The target is a general porin from Microbulbifer: MRFKLAALPLMLLAATAGAEEYNSFTKSKYTNLENDADRFTIGSQYFFSGKETLGPLKEFEYINKVSNIYGDFSHYNEGSEDSDIFTVGGEYFASNGIVLGAQLADWGEENIDTLSIGYLFTPNFLVSLEHEDNDSDNELSVNARYNHQLNATDYIGFDFSVDEEFDTRSLSSKYFTHLGGEQYLTAELAYVSYDEGDDYWKLGTEYFFTQRTSVGFTLDENEEFKLGMNHFFNRNFAVEAAYISNTDSDDDYDTYQIGMTVQL

The starting binder is a nanobody, numbered sequentially along its chain: QVQLVEYGGGSVQAGGYLRLSCVASGSILVFEELGWYRQAPGKERELVASIIFGGGTKYADSVKGRFTISRDNAKNTVYLQMNSLKPEDTAVYYCAADLDADLKVRYWGQGTQVTVSS

Predicted structure:
């Protein structure tokens, strides 16, 4: 008697097609700004189980479900002044659907500690409660993540957040599609609503010429744009570069970024 | 979250001056943008001036040449020097700071009243 293979071949193809697996991600970025200012960031994240790519080597499922730890360091400089931020944290995904998170951040003169508890109602729906505590005050927020699979490869995901005073509400969305061959497209929207002041929005898109090479563009409410590229030289190492400026002809700044990623 | 506290509001006669200060509870170098907003009774909050990390400054047309935004990174303080004040400048002035993130996370001060008598 033969097993019913229709579900098995589809699952096996999904598990093996276009997939690479990684446990460790180390990223660094240098940003050169005007007025003698720069930023440097380096961070690393380790996942206790392998994370599978969706085709492009930088693209992974919308909702993470793997326990992890991370740390990063940022150095901000302008003229004779500088400031450092250190962050460490982790997430624990229990088999019963409970998700616990903790983060410690040192802003030099202020510590910011975050605790979270969430629940994966399904693999595609996560709701979390987050408590942020600093030296002066605390804040509570509710976050929800929802992923909708359009087919075996394509998705549209959503993130919603609101703080306890309902002063700030955010919605973001990401659309991911396989165009055919090794080509992919992403589109992103972010919108932040404030009780006071103008709302903020940001749009972005990234086109993948191959699983290893892409170009991207973003534009936001302030008319700031970013033009970027990313390239994996092998399955483990990528470089990115970006140019940031403003479409308003009265703004005359130029910002340059270069970054590296190591994935193991 | 970061705390912002405004100082220096008050009442002045038209043609006078005031200097507002906004003191942050942490380093202001980590913010992508720092700004002053104002809100007159019955009106929406509007940008007055902003200063960008590593970048320039922006001013509302109604205040250009009269107001100056500046900062002292060592004191974690941003200033608004308001000269040649007009009755139309009467408002609650708010400090704002945008954190450097994929989405700008904005923090607000509680505001300080500025009143300009004719």
């Amino acid at each position: 008697m033969r097993f019913k293979l229709a579900a098995l071949p589809l699952m096996l193809l999904a598990a093996t097609a276009g997939a690479e697996e990684y446990n460790s991600f180390t990223k660094s970025k240098y940003t050169n700004l005007e007025n003698d200012a720069d930023r440097f960031t380096i961070g690393s994240q380790y996942f206790f189980s392998g994370k599978e790519t969706l085709g492009p080597l930088k693209e992974f499922e919308y909702i993470n479900k793997v326990s992890n730890i991370y740390g990063d360091f940022s150095h901000y400089n302008e003229g004779s002044e500088d400031s450092d931020i250190f962050t460490v944290g982790g997430e624990y995904f229990a088999s019963n659907g409970i998700v616990l998170g903790a983060q410690l951040a040192d802003w030099g003169e202020e510590n910011i500690d975050t605790l979270s508890i969430g629940y994966l109602f399904t693999p595609n729906f996560l709701v979390s409660l987050e408590h942020e505590d600093n030296d002066s005050d605390n804040e509570l927020s509710v976050n929800a993540r929802y992923n909708h699979q359009l087919n075996a490869t394509d998705y549209i995901g959503f993130d919603f957040s609101v703080d306890e005073e309902f002063d700030t509400r955010s919605l973001s969305s990401k659309y991911f599609t396989h165009l055919g061959g090794e080509q992919y497209l992403t589109a992103e929207l972010a919108y932040v609503s404030y009780d006071e002041g103008d709302d903020y929005w940001k749009l972005g898109t990234e086109y993948f010429f191959t699983q290893r090479t892409s170009v991207g563009f973003t534009l936001d409410e302030n008319e700031e744009f970013k033009l970027g590229m990313n390239h994996f030289f092998n399955r483990n190492f990528a470089v990115e570069a970006a140019y940031i400026s403003n479409t308003d002809s009265d703004d005359d700044y130029d910002t340059y970024q270069i970054g590296m990623t190591v994935q193991l | 979250q970061v705390q912002l506290v405004e100082y220096g509001g008050g009442s002045v006669q038209a043609g006078g001056y005031l200097r507002l200060s906004c003191v942050a509870s942490g380093s202001i170098l980590v913010f992508e943008e720092l700004g002053w907003y104002r809100q007159a009774p019955g009106k929406e909050r509007e940008l007055v001036a902003s200063i960008i990390f590593g970048g320039g400054t922006k001013y509302a047309d109604s205040v250009k040449g009269r107001f100056t935004i500046s900062r002292d990174n060592a004191k974690n303080t941003v200033y608004l020097q308001m000269n040649s004040l007009k009755p139309e400048d009467t408002a609650v002035y708010y400090c704002a700071a945008d954190l450097d993130a994929d989405l700008k996370v904005r923090y607000w001060g509680q505001g300080t009243q500025v009143t300009v008598s004719s």

All structures and binding effects described here come from computed models of the complex, and none has been measured.

In the first round, Asp102Asn + Arg106Asp in the binder is expected to lower affinity for the target sharply. Both positions are in CDR3, where Asp102 only grazes target Lys202 and Arg106 lies against Tyr194 in a target loop. The variant cannot be placed reliably, so there are no new contacts to read. Putting a carboxylate near an acidic loop is a plausible cause, though the swaps cannot be separated. The starting design remains the reference.

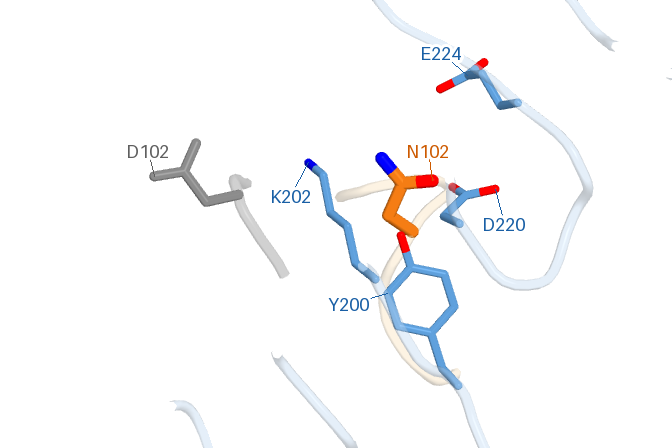
Asp102Asn overlaid on the reference pose near target Tyr200, Lys202, Asp220 and Glu224, with the old side chain gray, the new one orange and target residues blue. These views use one predicted model apiece and draw its polar contacts as dashes; only those that persist from model to model count as bonds in the text.

Binding-wise, the Phe53Gln + Gly55Glu + Lys104Gln variant is predicted to be badly impaired. In the reference's CDR2, Phe53 rests on a target patch including Leu33, Arg39 and Tyr76, and the Gly55 backbone hydrogen-bonds to target Asn35. Lys104, in CDR3, touches target Tyr194 and Tyr200. No convincing complex forms, perhaps because the swaps remove aromatic packing while making the binder more negative.

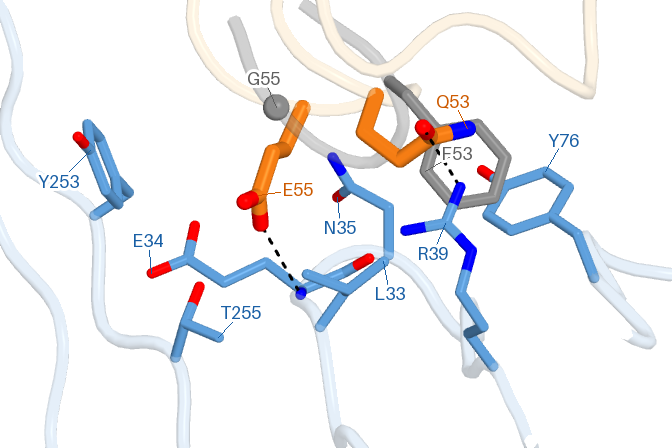
Phe53Gln + Gly55Glu, with target Leu33, Asn35, Arg39 and Tyr76.

Predicted binding after Val30Arg + Asp98Leu + Arg106Glu is much weaker. Val30, in CDR1, normally sits against target Tyr76, Ile85 and Trp107, a hydrophobic strand surface that probably suits arginine poorly. Asp98 in CDR3 has no lasting partner to lose, while position 106 again reverses charge. With the variant's pose uncertain, I cannot apportion the damage.

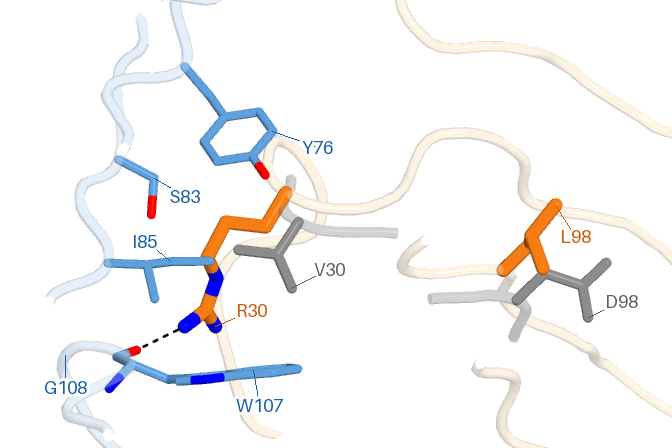
Val30Arg + Asp98Leu, with target Tyr76, Ile85 and Trp107.

Against the reference, the Gly26Lys + Leu29Tyr variant loses heavily on predicted affinity. In CDR1, Gly26 brushes target Glu110 and Leu29 fits against target Glu81, Asp82 and Ser83. Lysine looks sensible beside a glutamate, yet the model finds no dependable pose. The larger side chains may not fit, or the loop may need glycine's flexibility.

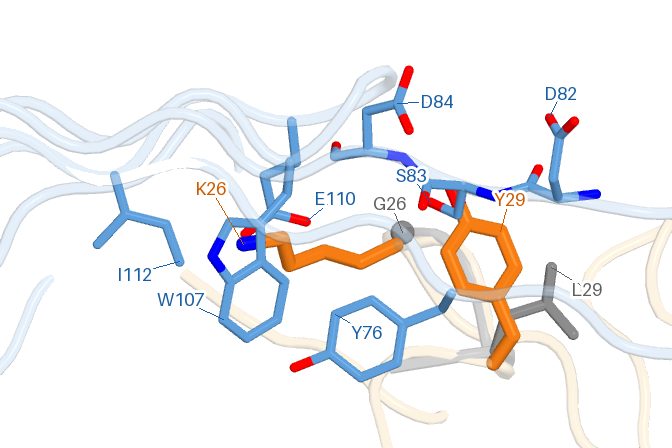
Gly26Lys + Leu29Tyr overlaid on the reference pose, near target Asp82, Ser83 and Glu110.

Ser27Thr + Phe31Trp + Arg106Glu is expected to lower affinity substantially. In CDR1, Ser27 hydrogen-bonds to target Ser83, and Phe31 only skims target Arg39 and Trp107. These swaps are fairly conservative, but again no reliable complex emerges. Suspicion falls on the recurring acid at binder position 106, although it never appears alone.

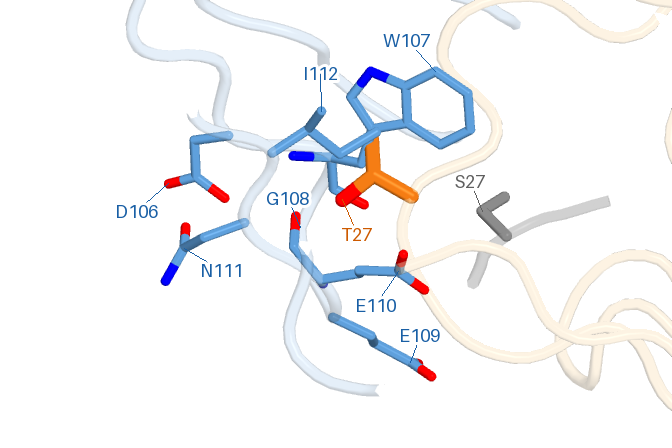
Ser27Thr overlaid on the reference pose, near target Trp107, Glu109 and Glu110.

In binding terms, the Ile52Phe + Gly56Arg variant is predicted to be improved. Gly56 in CDR2 hardly reaches target Asn35, whereas arginine forms a salt bridge with Asp251 and lies against Tyr253, both in a target loop. Binder Lys58 also gains a hydrogen bond to target Asn222. Neither residue at position 52 makes a steady contact, so arginine is the likelier contributor, though the pair is tested together. This variant becomes the reference.

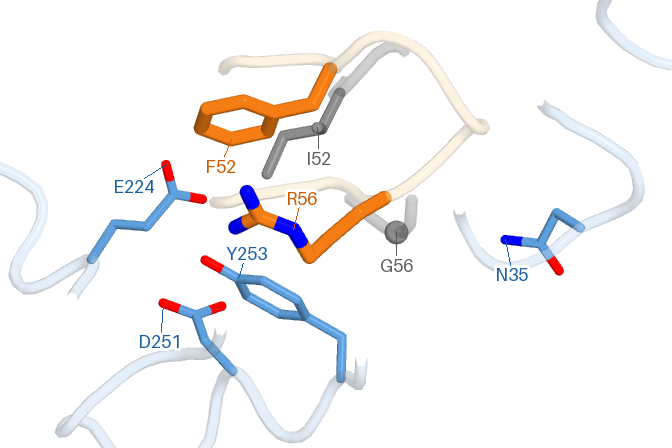
Ile52Phe + Gly56Arg, with target Asn35, Glu224, Asp251 and Tyr253.

Binding after Glu33Lys + Ala101Leu + Val105Ile is modelled as stronger. Glu33 in CDR1 just brushes target Asn222, while lysine makes a salt bridge to Asp198 in a target loop, which framework Tyr37 now hydrogen-bonds to as well. In CDR3, Leu101 reaches the ring of target Tyr200 where alanine made no steady contact, and Ile105 only grazes target Ile112 and Glu132. Better charge matching and added hydrophobic packing seem to outweigh losses such as the hydrogen bond from binder Ser27 to target Ser83. All three swaps are carried forward.

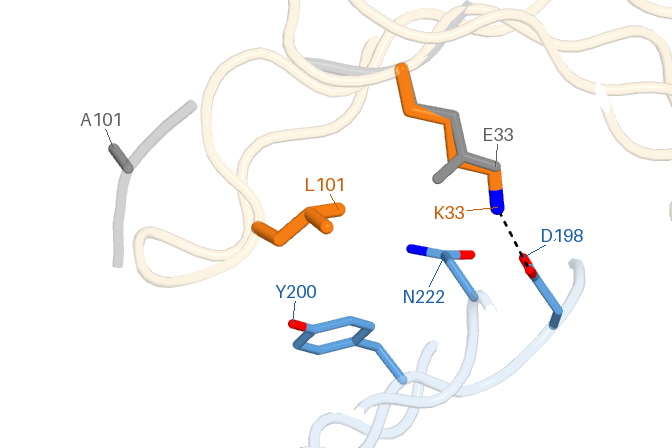
Glu33Lys + Ala101Leu, with the earlier binder overlaid on the new pose, beside target Asp198, Tyr200 and Asn222.

Compared with this reference, the Lys33Thr + Phe53Thr + Arg56Gln variant loses by a wide margin on predicted affinity. Thr33 gives up the bridge to target Asp198. Arg56, which in this reference pairs with target Glu224 and leans on Tyr253, becomes a glutamine that merely skims that region. Thr53 touches target Leu33 and hydrogen-bonds to Arg39, but covers less surface than phenylalanine. The pose shifts, and the new hydrogen bonds apparently cannot make up for the lost charge pairing.

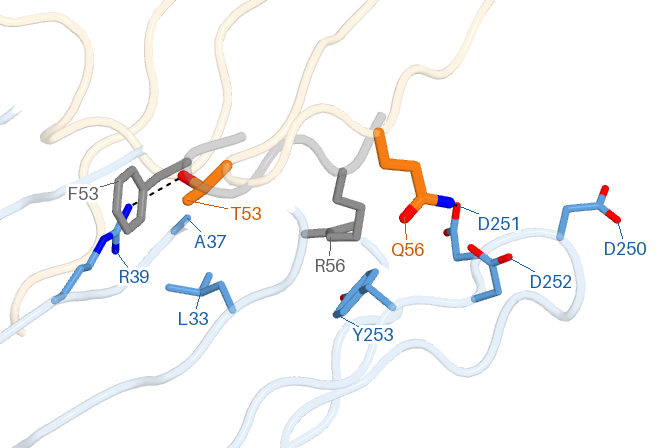
Phe53Thr + Arg56Gln, with target Leu33, Arg39, Asp251 and Tyr253.

Val30Ser + Arg56Ser + Leu101Tyr is expected to cut affinity severely. The serines replace a valine resting on target Ile85 and Trp107 and the arginine bridging to target Glu224, while tyrosine needs more room than leucine beside target Tyr200. The complex is too uncertain to inspect, and any of these could be responsible.

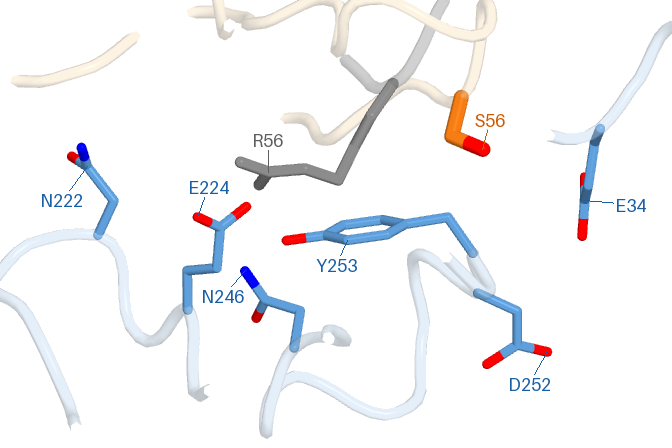
Arg56Ser, with target Asn222, Glu224, Asn246 and Tyr253.

Binding-wise, the Phe53Pro variant comes out improved in the prediction. Phenylalanine spreads over target Leu33, Asp38, Arg39, Tyr76 and Asn77. Proline keeps only the packing on Arg39, but the backbone now hydrogen-bonds to target Tyr253. Binder Arg56 loses its bridge to target Glu224 and settles against Asn246, binder Lys58 meets target Glu223, and binder Lys33 gains a hydrogen bond to target Asn222. My reading is that proline holds CDR2 in a shape that seats its neighbours better. It joins the reference.

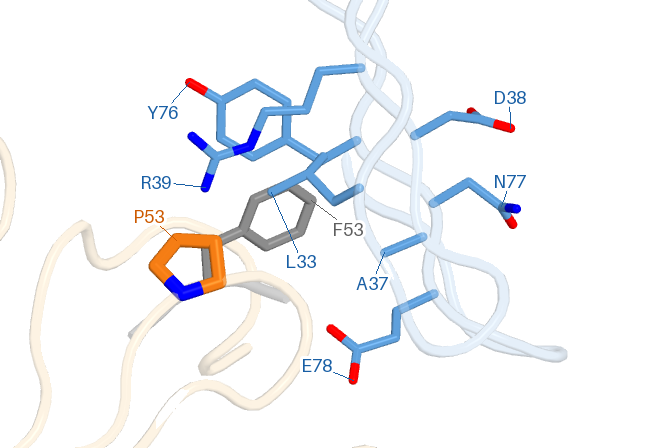
Phe53Pro, with target Leu33, Arg39, Tyr76 and Asn77.

Computed binding after Lys33Ala is far weaker. Alanine can replace neither the salt bridge to target Asp198 nor the hydrogen bond to target Asn222. Binder Tyr37 also loses its hydrogen bond to Asp198, and binder Arg56 lets go of the Asn222 backbone and Asn246. This single swap isolates the lysine's value, and suggests that it organizes the contacts around it.

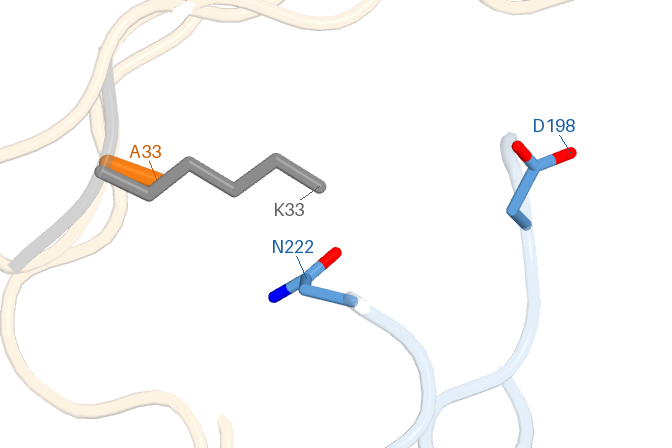
Lys33Ala, with target Asp198 and Asn222.

Against the reference, the Pro53Gly variant loses on predicted affinity. Glycine preserves the backbone hydrogen bond to target Tyr253 but has no side chain to lay on target Arg39. Binder Arg56 picks up a bridge to target Asp251, while binder Arg106 and Trp108 lose contacts with target Asp198 and Gly197 respectively. The hydrogen bond alone seems insufficient without proline's packing and stiffness.

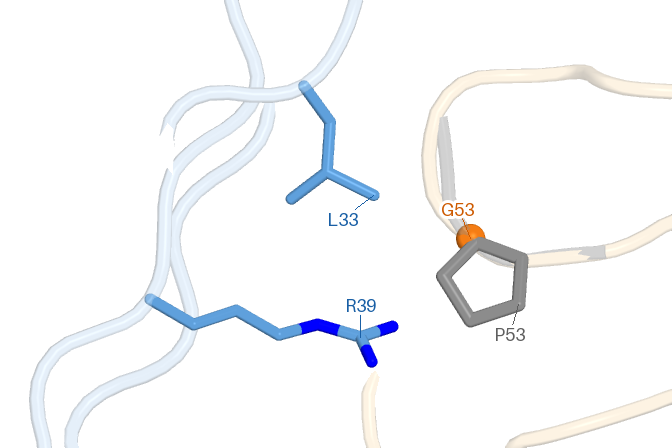
Pro53Gly, with target Leu33 and Arg39.

Gly54Ser + Arg106Trp is expected to lower affinity greatly. The Gly54 backbone in CDR2 hydrogen-bonds to target Asn35 and Glu78. Arg106 by now rests on target Tyr194, hydrogen-bonds to the backbone of Glu196 and Asp198, and forms a salt bridge with Asp198. Tryptophan could mimic the packing but not the charge, and serine may disturb the CDR2 turn. No trustworthy pose is available to decide between these explanations.

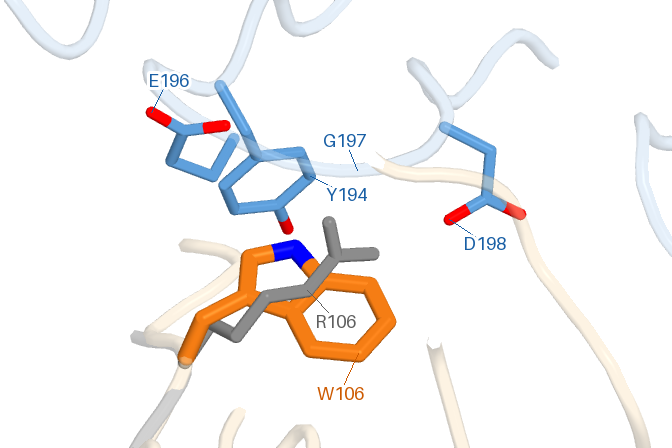
Arg106Trp overlaid on the reference pose, near target Tyr194, Glu196, Gly197 and Asp198.

As for binding, the Ser27Arg + Phe31Trp variant is predicted to be impaired. Where Ser27 makes only glancing contact, arginine bridges to target Glu81, hydrogen-bonds to the Asp82 backbone and lies along Gly108 and Glu109. Trp31 loses phenylalanine's slight touch on target Arg39. Binder Tyr107 also loses its hydrogen bond to target Glu110, and binder Arg56 trades target Asn246 for Glu224. The contacts do not readily explain the decline, and they show that a new salt bridge is no guarantee of a better design.

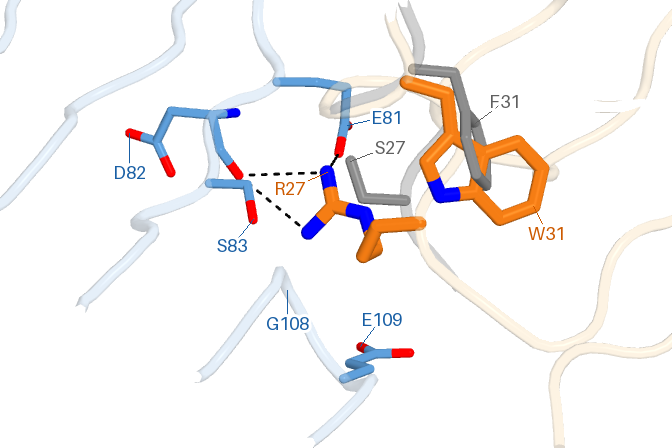
Ser27Arg + Phe31Trp, with target Glu81, Asp82, Gly108 and Glu109.

Binding after Pro53Val is predicted to be much weaker. Valine packs against target Leu33 and Arg39, but the backbone hydrogen bond to target Tyr253 disappears. Binder Lys33 and Arg56 both lose their hydrogen bonds to target Asn222, and new salt bridges to target Asp251 and Lys202 do not compensate. Taken with glycine and phenylalanine, this suggests that position 53 depends on backbone geometry more than on hydrophobic bulk.

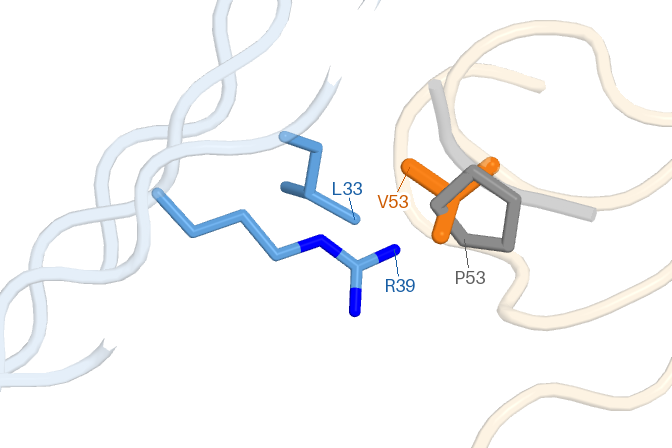
Pro53Val, with target Leu33 and Arg39.

Set against the reference, the Arg56Lys variant loses on computed affinity. Lysine keeps the charge and the packing on target Asn246 and Tyr253, but not the hydrogen bond to the Asn222 backbone. Binder Lys33 also releases Asn222, and binder Lys58 leaves target Glu223. Arginine's longer reach and broad guanidinium group appear to matter beyond its charge.

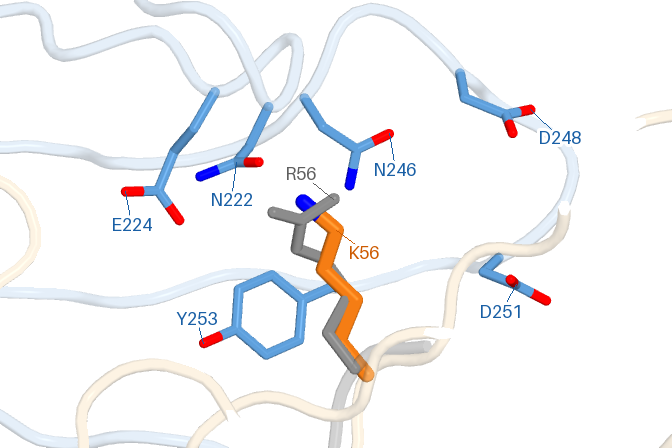
Arg56Lys, with target Asn222, Asn246 and Tyr253.

The best design overall is the one from the tenth round, carrying Glu33Lys + Ile52Phe + Phe53Pro + Gly56Arg + Ala101Leu + Val105Ile. Its interface is modelled with confidence, and it is predicted to bind far better than the start.

Its sequence is: QVQLVEYGGGSVQAGGYLRLSCVASGSILVFEKLGWYRQAPGKERELVASIFPGGRTKYADSVKGRFTISRDNAKNTVYLQMNSLKPEDTAVYYCAADLDLDLKIRYWGQGTQVTVSS

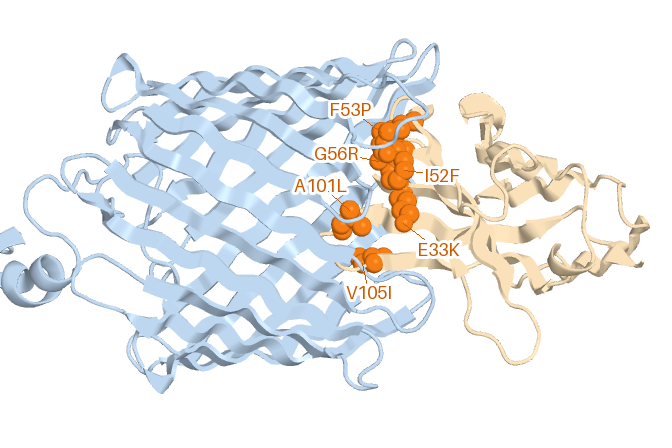
The whole final complex, with the target pale blue, the binder pale orange and the side chains that differ from the start as orange spheres.

The predictions favor a binder that presents well-placed positive side chains to this porin's acidic loops. Single swaps give the firmest support to three binder positions: lysine at 33 to link target Asp198 and Asn222, arginine at 56 to reach the Asn222 backbone while lying on Asn246 and Tyr253, and proline at 53 to pack on Arg39 with its backbone bonded to Tyr253.

Other binder preferences rest on contacts and combined swaps, so they are less certain. The models favor arginine at 106 against target Tyr194 and Asp198, and glycine at 54 beside target Asn35 and Glu78. They also favor aliphatic side chains at 29, 30 and 101, with Leu29 along target Glu81 to Ser83, Val30 on Ile85 and Trp107, and Leu101 on Tyr200.

They argue against shortening Lys33, replacing Pro53, or exchanging Arg56 even for lysine. More tentatively, they disfavor acids or tryptophan at 106, polar residues at 30, and extra bulk across 26 to 31. Positive charge is predicted to help where it fits the surrounding hydrogen bonds, particularly those around target Asp198 and Asn222.